# Reading a nanobody interface with an HPt domain

The surface this nanobody covers is mostly helical, with aromatic and aliphatic side chains lying among acids, lysines and histidines. It belongs to an HPt domain-containing protein from Kordia.

The target sequence: MQLDSPNLSYIKELADGDAEFEASLIAILKKELPKEKEAFLESIRKQNYQNSAAHVHKIKHKISILGLEKSYDFAIAFEEDLKNDNPEQYDTFLKILQNMEEFLTTI

The starting nanobody (VHH), 117 residues long: QLQLVESGGGLVQAGGSLRLSCTASGSGWAMGWFRQGPGKEREFVAVIFEYVDFTYYVDSVKGRFTISRDNAKNTLYLQMNSLKSEDTAVYYCAAERYPRTDNYDYWGKGTRVTVSS

Predicted complex (target, then binder):
Amino acid sequence: MQLDSPNLSYIKELADGDAEFEASLIAILKKELPKEKEAFLESIRKQNYQNSAAHVHKIKHKISILGLEKSYDFAIAFEEDLKNDNPEQYDTFLKILQNMEEFLTTI
Amino acid sequence: QLQLVESGGGLVQAGGSLRLSCTASGSGWAMGWFRQGPGKEREFVAVIFEYVDFTYYVDSVKGRFTISRDNAKNTLYLQMNSLKSEDTAVYYCAAERYPRTDNYDYWGKGTRVTVSS
């Protein structure tokens, strides 16, 4: 699967020219994403895939905020896989999270 | 389809308080308040998001207005304290149901707030 790249287009649309809005939302993403990633990884390690699906459900909203339309569609499907105890696509989801964190360090 | 109904508008003296409610027919990813004063363009007031700990206010209302939501009742609130005459407007509830849609797909019909001197 070719992964899309994080970007600010949706954040800029939400902010509608308000630079403080944009900066504040970016700051919250930087604060929350590492904690949510850690919670997700812990759930996978414990093989608690129902809980993993709940974490993906929350994280996918941040995926969408960072303009990741293809990755959002993937996250929807992966959430359903986890509800059926299927973590097979875990490595792809982890790569999406890594791309998001890397992008956030550059802005 | 999401339906939004505002209530709680009315006439209040400057310095007073008013609480607006917006009852939604379902949950929304982002919910917010906008207002349109006489002869002015509609302006953003406040927004609250689901699953992201982020609320945001236009500068003119910071410290005076508080946005909140009760997800069990699908209800959005705007607590307005220390009201000023410039807060006089029709207040609209707006929502974006899913993060990938256009900004604020759903709008209520509005509730009028009049702040007298």

All structures here are models, and every effect on binding is predicted from them rather than measured. Residues are numbered sequentially along each chain, not by an antibody scheme. Each step makes its replacements in the incumbent, the best design so far, and is judged against it.

## Step 1: Y56K

Binder Y56 lies against target D18, E20 and F21, hydrogen bonding to D18 and the backbone of F21. Does Y56K represent an improvement in predicted binding?

No, it is a large regression. The variant cannot be placed on the target with confidence. Lysine might seem a good partner for the nearby acids, but its charge probably cannot replace the ring and hydroxyl.

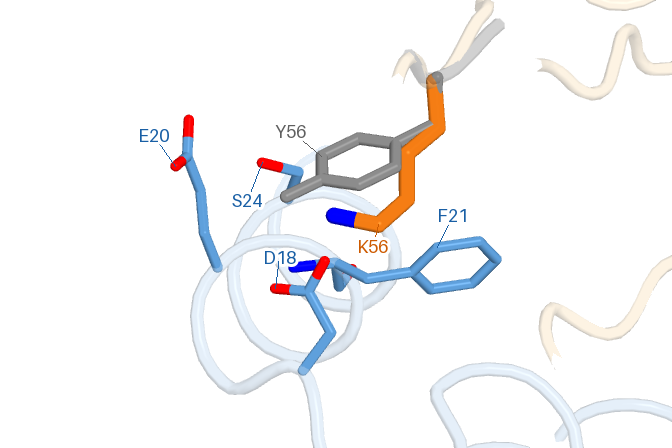
Y56K is laid onto the earlier design's pose, with the old side chain gray, the new one orange, and target D18, E20, F21 and S24 blue. Only one of the repeated predictions is pictured each time, with dashes for its possible hydrogen bonds; the discussion ignores those that don't recur across predictions.

## Step 2: Y51R/Y56G

Binder Y51 rests on target H57, K58 and H61, hydrogen bonds to H57, and has a backbone hydrogen bond with target K62. Binder Y56 covers target D18, E20 and F21. If Y51R/Y56G were made, would modelled binding suffer?

Yes, it is predicted to suffer badly, and no reliable pose emerges. Losing both rings probably strips away much packing, though the blame cannot be divided between them.

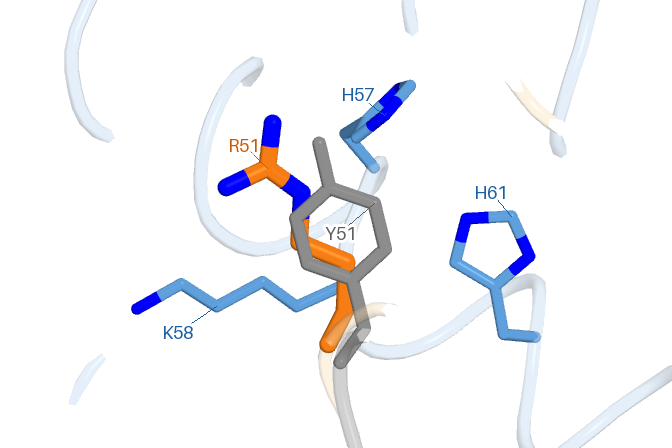
Y51R is shown with target H57, K58 and H61.

## Step 3: F54V

Binder F54 sits on a largely nonpolar helical patch formed by target F21, S24, L25 and I28. Could F54V weaken the computed interaction?

Yes, it is expected to weaken it greatly. The variant's placement is uncertain, but valine, although hydrophobic, is probably too short to span this patch.

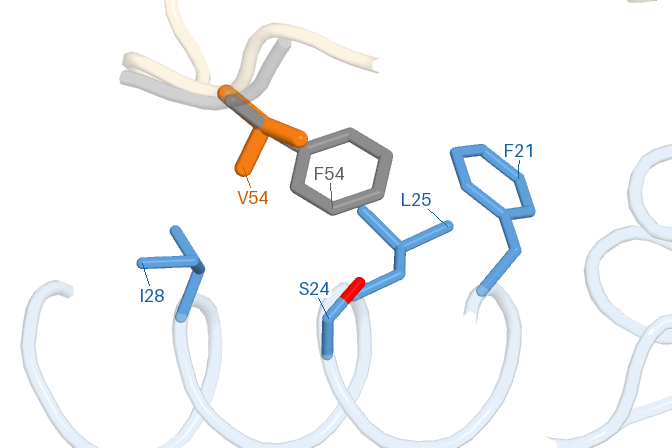
F54V is shown with target F21, S24, L25 and I28.

## Step 4: Y56T

Binder Y56 offers both packing and hydrogen bonds to target D18 and F21. Would Y56T, which keeps a hydroxyl, leave the target more firmly bound in the model?

No, the predicted hold is far less firm, with no trustworthy pose to inspect. Threonine carries its hydroxyl close to the backbone and presumably cannot reach the same partners.

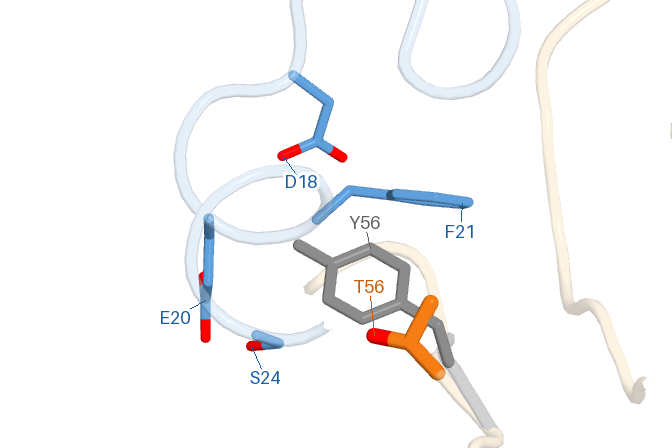
Y56T is shown with target D18, E20, F21 and S24.

## Step 5: Y51N/F54Y

Binder Y51 meets target H57, K58, H61 and K62, while binder F54 covers target F21, S24, L25 and I28. Suppose someone swapped in Y51N/F54Y. Would that be an upgrade for predicted binding?

No, a steep downgrade. Binder N51 touches only target H61. Binder Y54 keeps the old packing and adds hydrogen bonds to target S24 and the F21 backbone, while binder Y56 loses its own bond to that backbone. The missing ring at 51, competition between the hydroxyls, or both could be responsible.

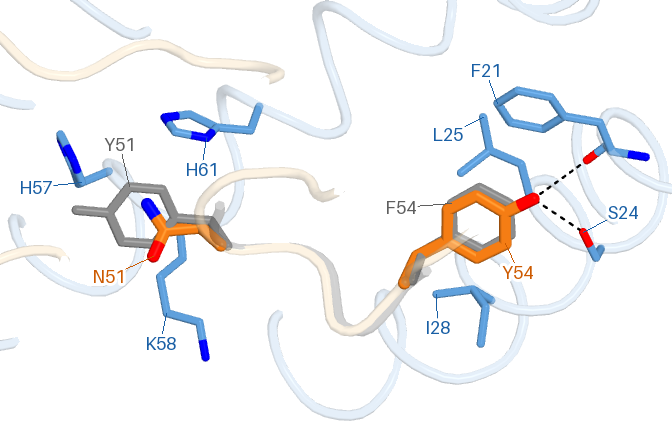
Y51N/F54Y is shown with target F21, S24, L25, I28, H57, K58 and H61.

## Step 6: R100T

Binder R100 only grazes target S64 and E69. Does R100T improve computed binding?

No, the prediction is neither better nor worse, so arginine stays. Binder T100 brushes target Y10, and binder Y104 comes to rest on target L14. With such light contact, the arginine apparently has little to lose.

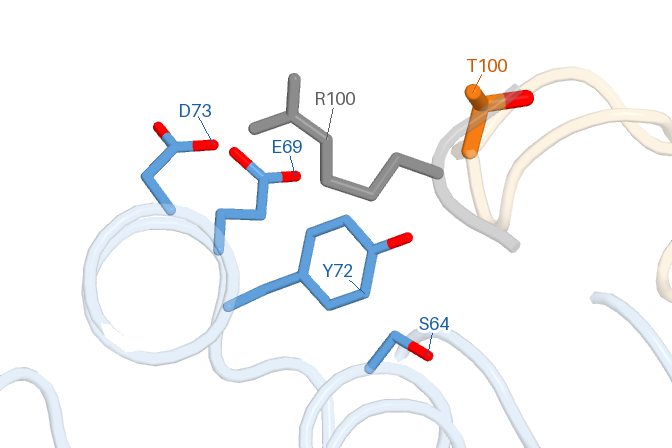
R100T is shown with target S64, E69, Y72 and D73.

## Step 7: Y56V/E96Y

Binder Y56 engages target D18, E20 and F21, and binder E96 hydrogen bonds to target Y10. If Y56V/E96Y were made, would predicted binding suffer?

Yes, severely. Binder V56 retains only the packing on target F21, while binder Y96 lies against target Y10 and L14. Binder Y98 gains contact with target S64 and Y72, but binder P99 leaves Y72, and the salt bridge from binder K62 to target E20 disappears. The earlier steps make Y56V the likelier cause, although this pair does not isolate it.

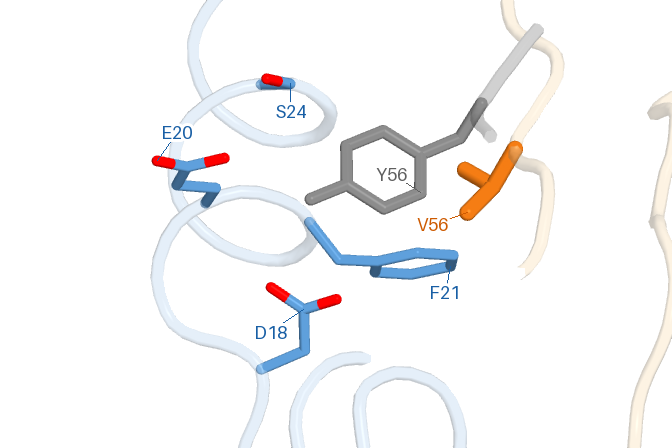
Y56V is shown with target D18, E20, F21 and S24.

## Step 8: D102Y

Binder D102 has no lasting contact with the target. Could D102Y weaken the modelled interaction?

That is unlikely, as it is predicted to stay similar, and the replacement is not kept. Binder Y102 leans on target Y10 and E13 and hydrogen bonds to target E69. The contacts do not explain why these additions bring no gain.

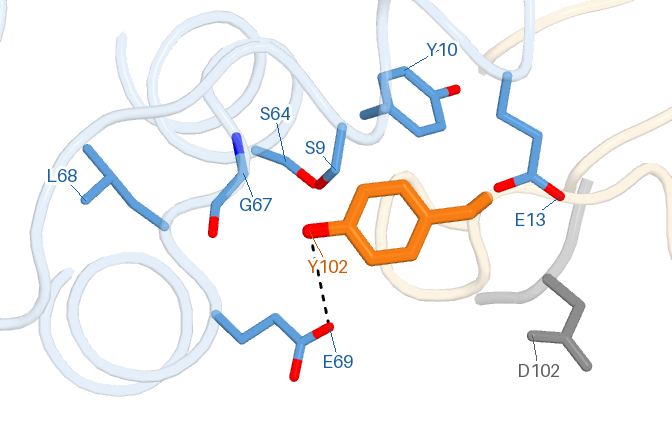
D102Y is shown with the old binder laid onto the new pose, beside target S9, Y10, E13, S64, G67, L68 and E69.

## Step 9: Y56E

The ring of binder Y56 lies against target F21 and the acids D18 and E20. Does Y56E leave the target more firmly bound in the prediction?

No, far less firmly. Binder E56 still touches target F21, but the hydrogen bonds are gone. Charge repulsion may contribute, yet positive and neutral replacements also fare poorly, so the loss of tyrosine itself is the simpler explanation.

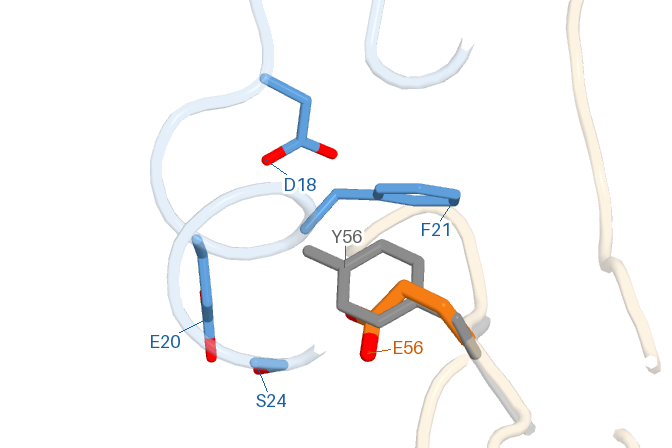
Y56E is shown with target D18, E20, F21 and S24.

## Step 10: D102P

The incumbent is still the starting design, whose D102 has no steady partner on the target. Suppose D102P were swapped in. Would that upgrade computed binding?

Yes, it is a predicted upgrade, and this variant becomes the incumbent. Binder P102 has no steady partner either, but nearby binder P99 gains a backbone hydrogen bond with target S64. Proline restricts backbone motion, so it may favor a loop shape that suits the target.

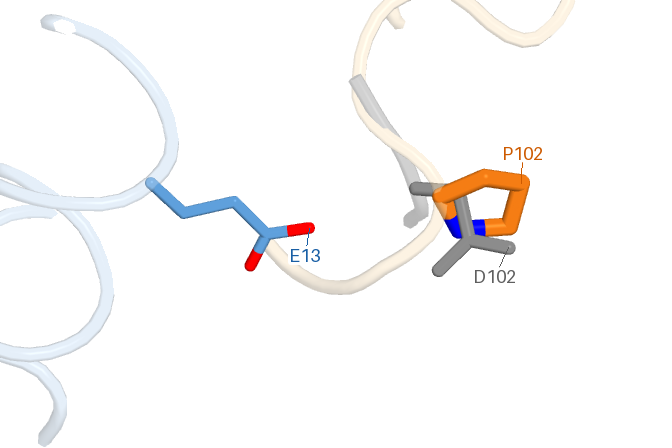
D102P is shown with target E13.

## Step 11: R100I

In the new incumbent, R100 skims target Y10, S64 and E69. Does R100I represent an improvement in predicted binding?

No, it comes out about level and is set aside. Binder I100 settles against target E69 and Y72, but binder Y51 loses its backbone hydrogen bond with target K62, and binder F54 loses touch with target I28. The gains and losses may cancel.

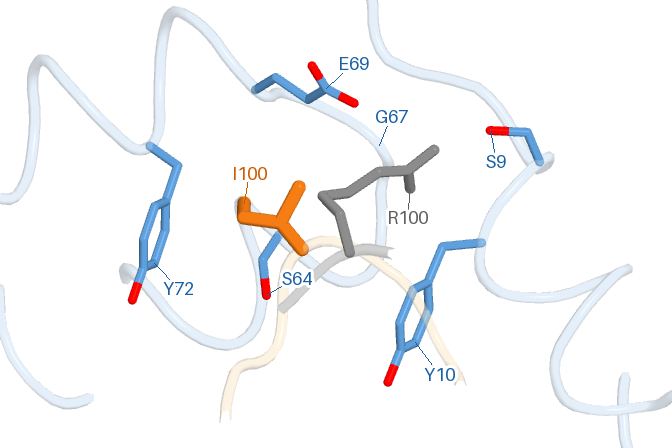
R100I is shown with target S9, Y10, S64, G67, E69 and Y72.

## Step 12: E50L/N103I

Binder E50 makes no persistent target contact, and binder N103 just reaches target E13. If E50L/N103I were made, would modelled binding suffer?

No, it is expected to hold steady, and the incumbent stays. Binder L50 grazes target H61, while binder I103 fits against target Y10, E13 and L14. As in step 8, added packing around target Y10 brings no clear benefit, for reasons the contacts leave open.

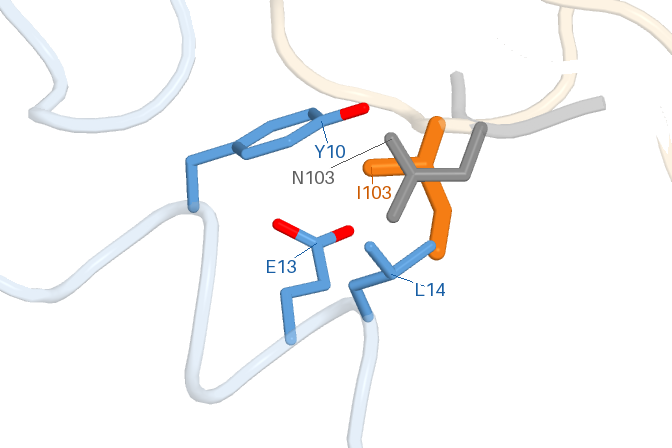
N103I is shown with target Y10, E13 and L14.

## Step 13: E50Q

Binder E50 sits between the interface residues F49 and Y51 without holding the target itself. Could E50Q weaken the computed interaction?

Probably not, since the prediction stays similar, and glutamate is retained. Binder Q50 also lacks a stable contact, while binder P99 trades target Y72 for H61. The charge at position 50 seems to matter little.

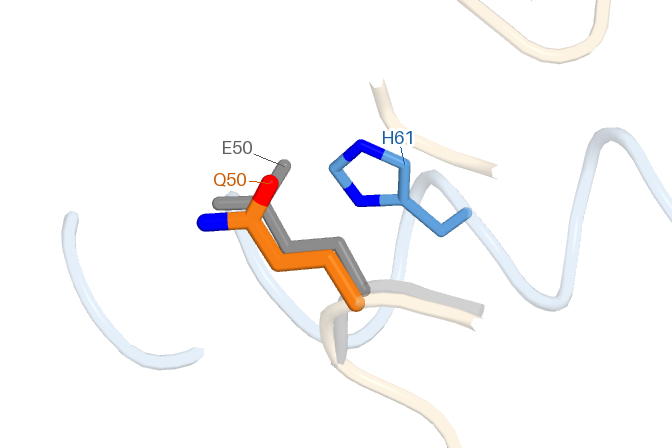
E50Q is shown with target H61.

## Step 14: W29H/Y98D

In the incumbent, W29 rests on target H61, and binder Y98 has no consistent target contact. Would W29H/Y98D leave the target more firmly bound in the model?

Yes, the predicted hold is firmer, and both replacements join D102P in the incumbent. Binder H29 meets target H61 and I65, binder D98 finds no steady partner, and binder F54 loses contact with target I28. The smaller ring may fit this helix better, or aspartate may influence its own loop. Neither is tested alone, so the credit belongs to the pair.

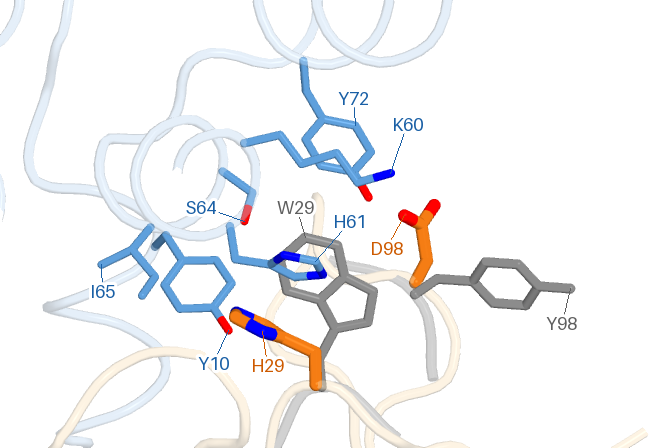
W29H/Y98D is shown with target Y10, K60, H61, S64, I65 and Y72.

## Step 15: Y56N

Binder Y56 still covers target D18, E20 and F21, bonding to D18 and the F21 backbone. Suppose Y56N were made. Would that be an upgrade for predicted binding?

No, a major downgrade. Binder N56 keeps only the packing against target F21, and binder Y51 loses its hydrogen bond to target H57. An amide can form hydrogen bonds, but it probably lacks the reach and broad face of tyrosine.

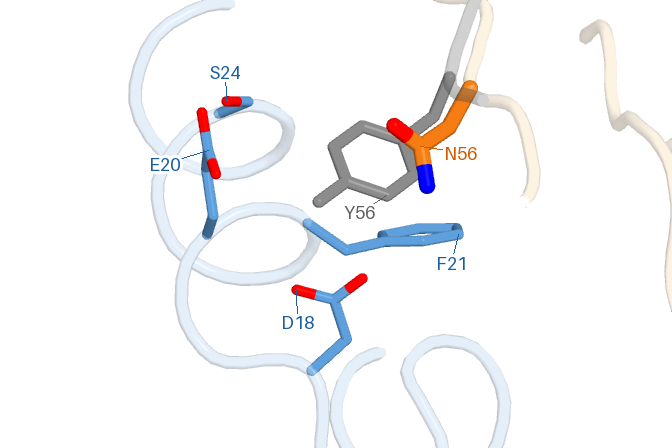
Y56N is shown with target D18, E20, F21 and S24.

## Step 16: E96I

Binder E96 lies against target Y10 and hydrogen bonds to it. Does E96I represent an improvement in computed binding?

Yes, it is a predicted improvement and is carried forward. Binder I96 only brushes target Y10 and L14. Elsewhere, binder H29 gains a hydrogen bond to target H61, binder F54 regains target I28, and binder P99 forms a backbone hydrogen bond with target Y10, although binder Y104 leaves target L14. The benefit may be indirect, with removal of a charge letting the surrounding loops settle.

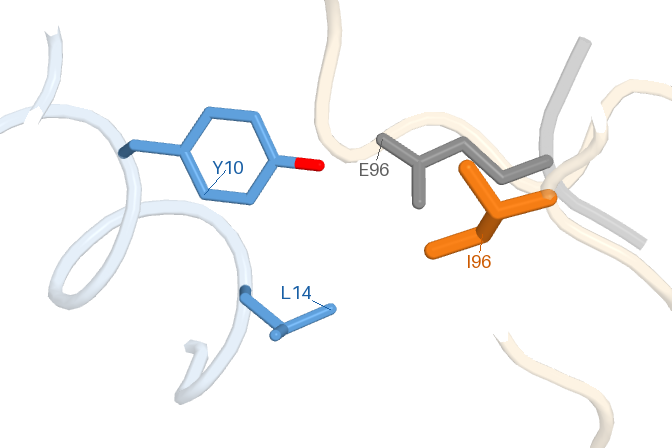
E96I is shown with target Y10 and L14.

## The resulting design

The best design carries W29H/E96I/Y98D/D102P. It is predicted to bind far better than the start, and its interface is modelled with confidence.

Its sequence: QLQLVESGGGLVQAGGSLRLSCTASGSGHAMGWFRQGPGKEREFVAVIFEYVDFTYYVDSVKGRFTISRDNAKNTLYLQMNSLKSEDTAVYYCAAIRDPRTPNYDYWGKGTRVTVSS

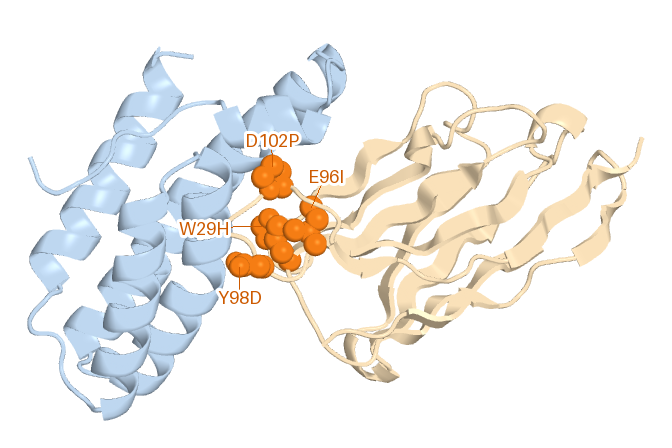
The final complex shows the target in pale blue and the binder in pale orange, with side chains that differ from the start as orange spheres.

## What this target wants from a binder

The predictions favor aromatic side chains around target F21. Tyrosine suits binder position 56, where it combines packing with hydrogen bonds to target D18 and the F21 backbone. Phenylalanine suits position 54, spanning target F21, S24, L25 and I28. Binder Y51, against target H57, K58 and H61, also looks worth keeping, though it is only ever replaced alongside another residue.

The models also favor proline at binder position 102, which ends up against target Y10, E13 and L14, and isoleucine over glutamate at 96. Histidine at 29, beside target Y10, H61 and I65, is favored together with aspartate at 98. Binder positions 50, 100 and 103 tolerate the replacements tried without clear gain.

The predictions argue against giving up the ring at binder position 56, whether for a charged or a small polar side chain, and against shrinking 54 to valine. They also discourage choosing a residue for its added contacts alone, since the favored replacements at 96 and 102 appear to act largely through their surroundings.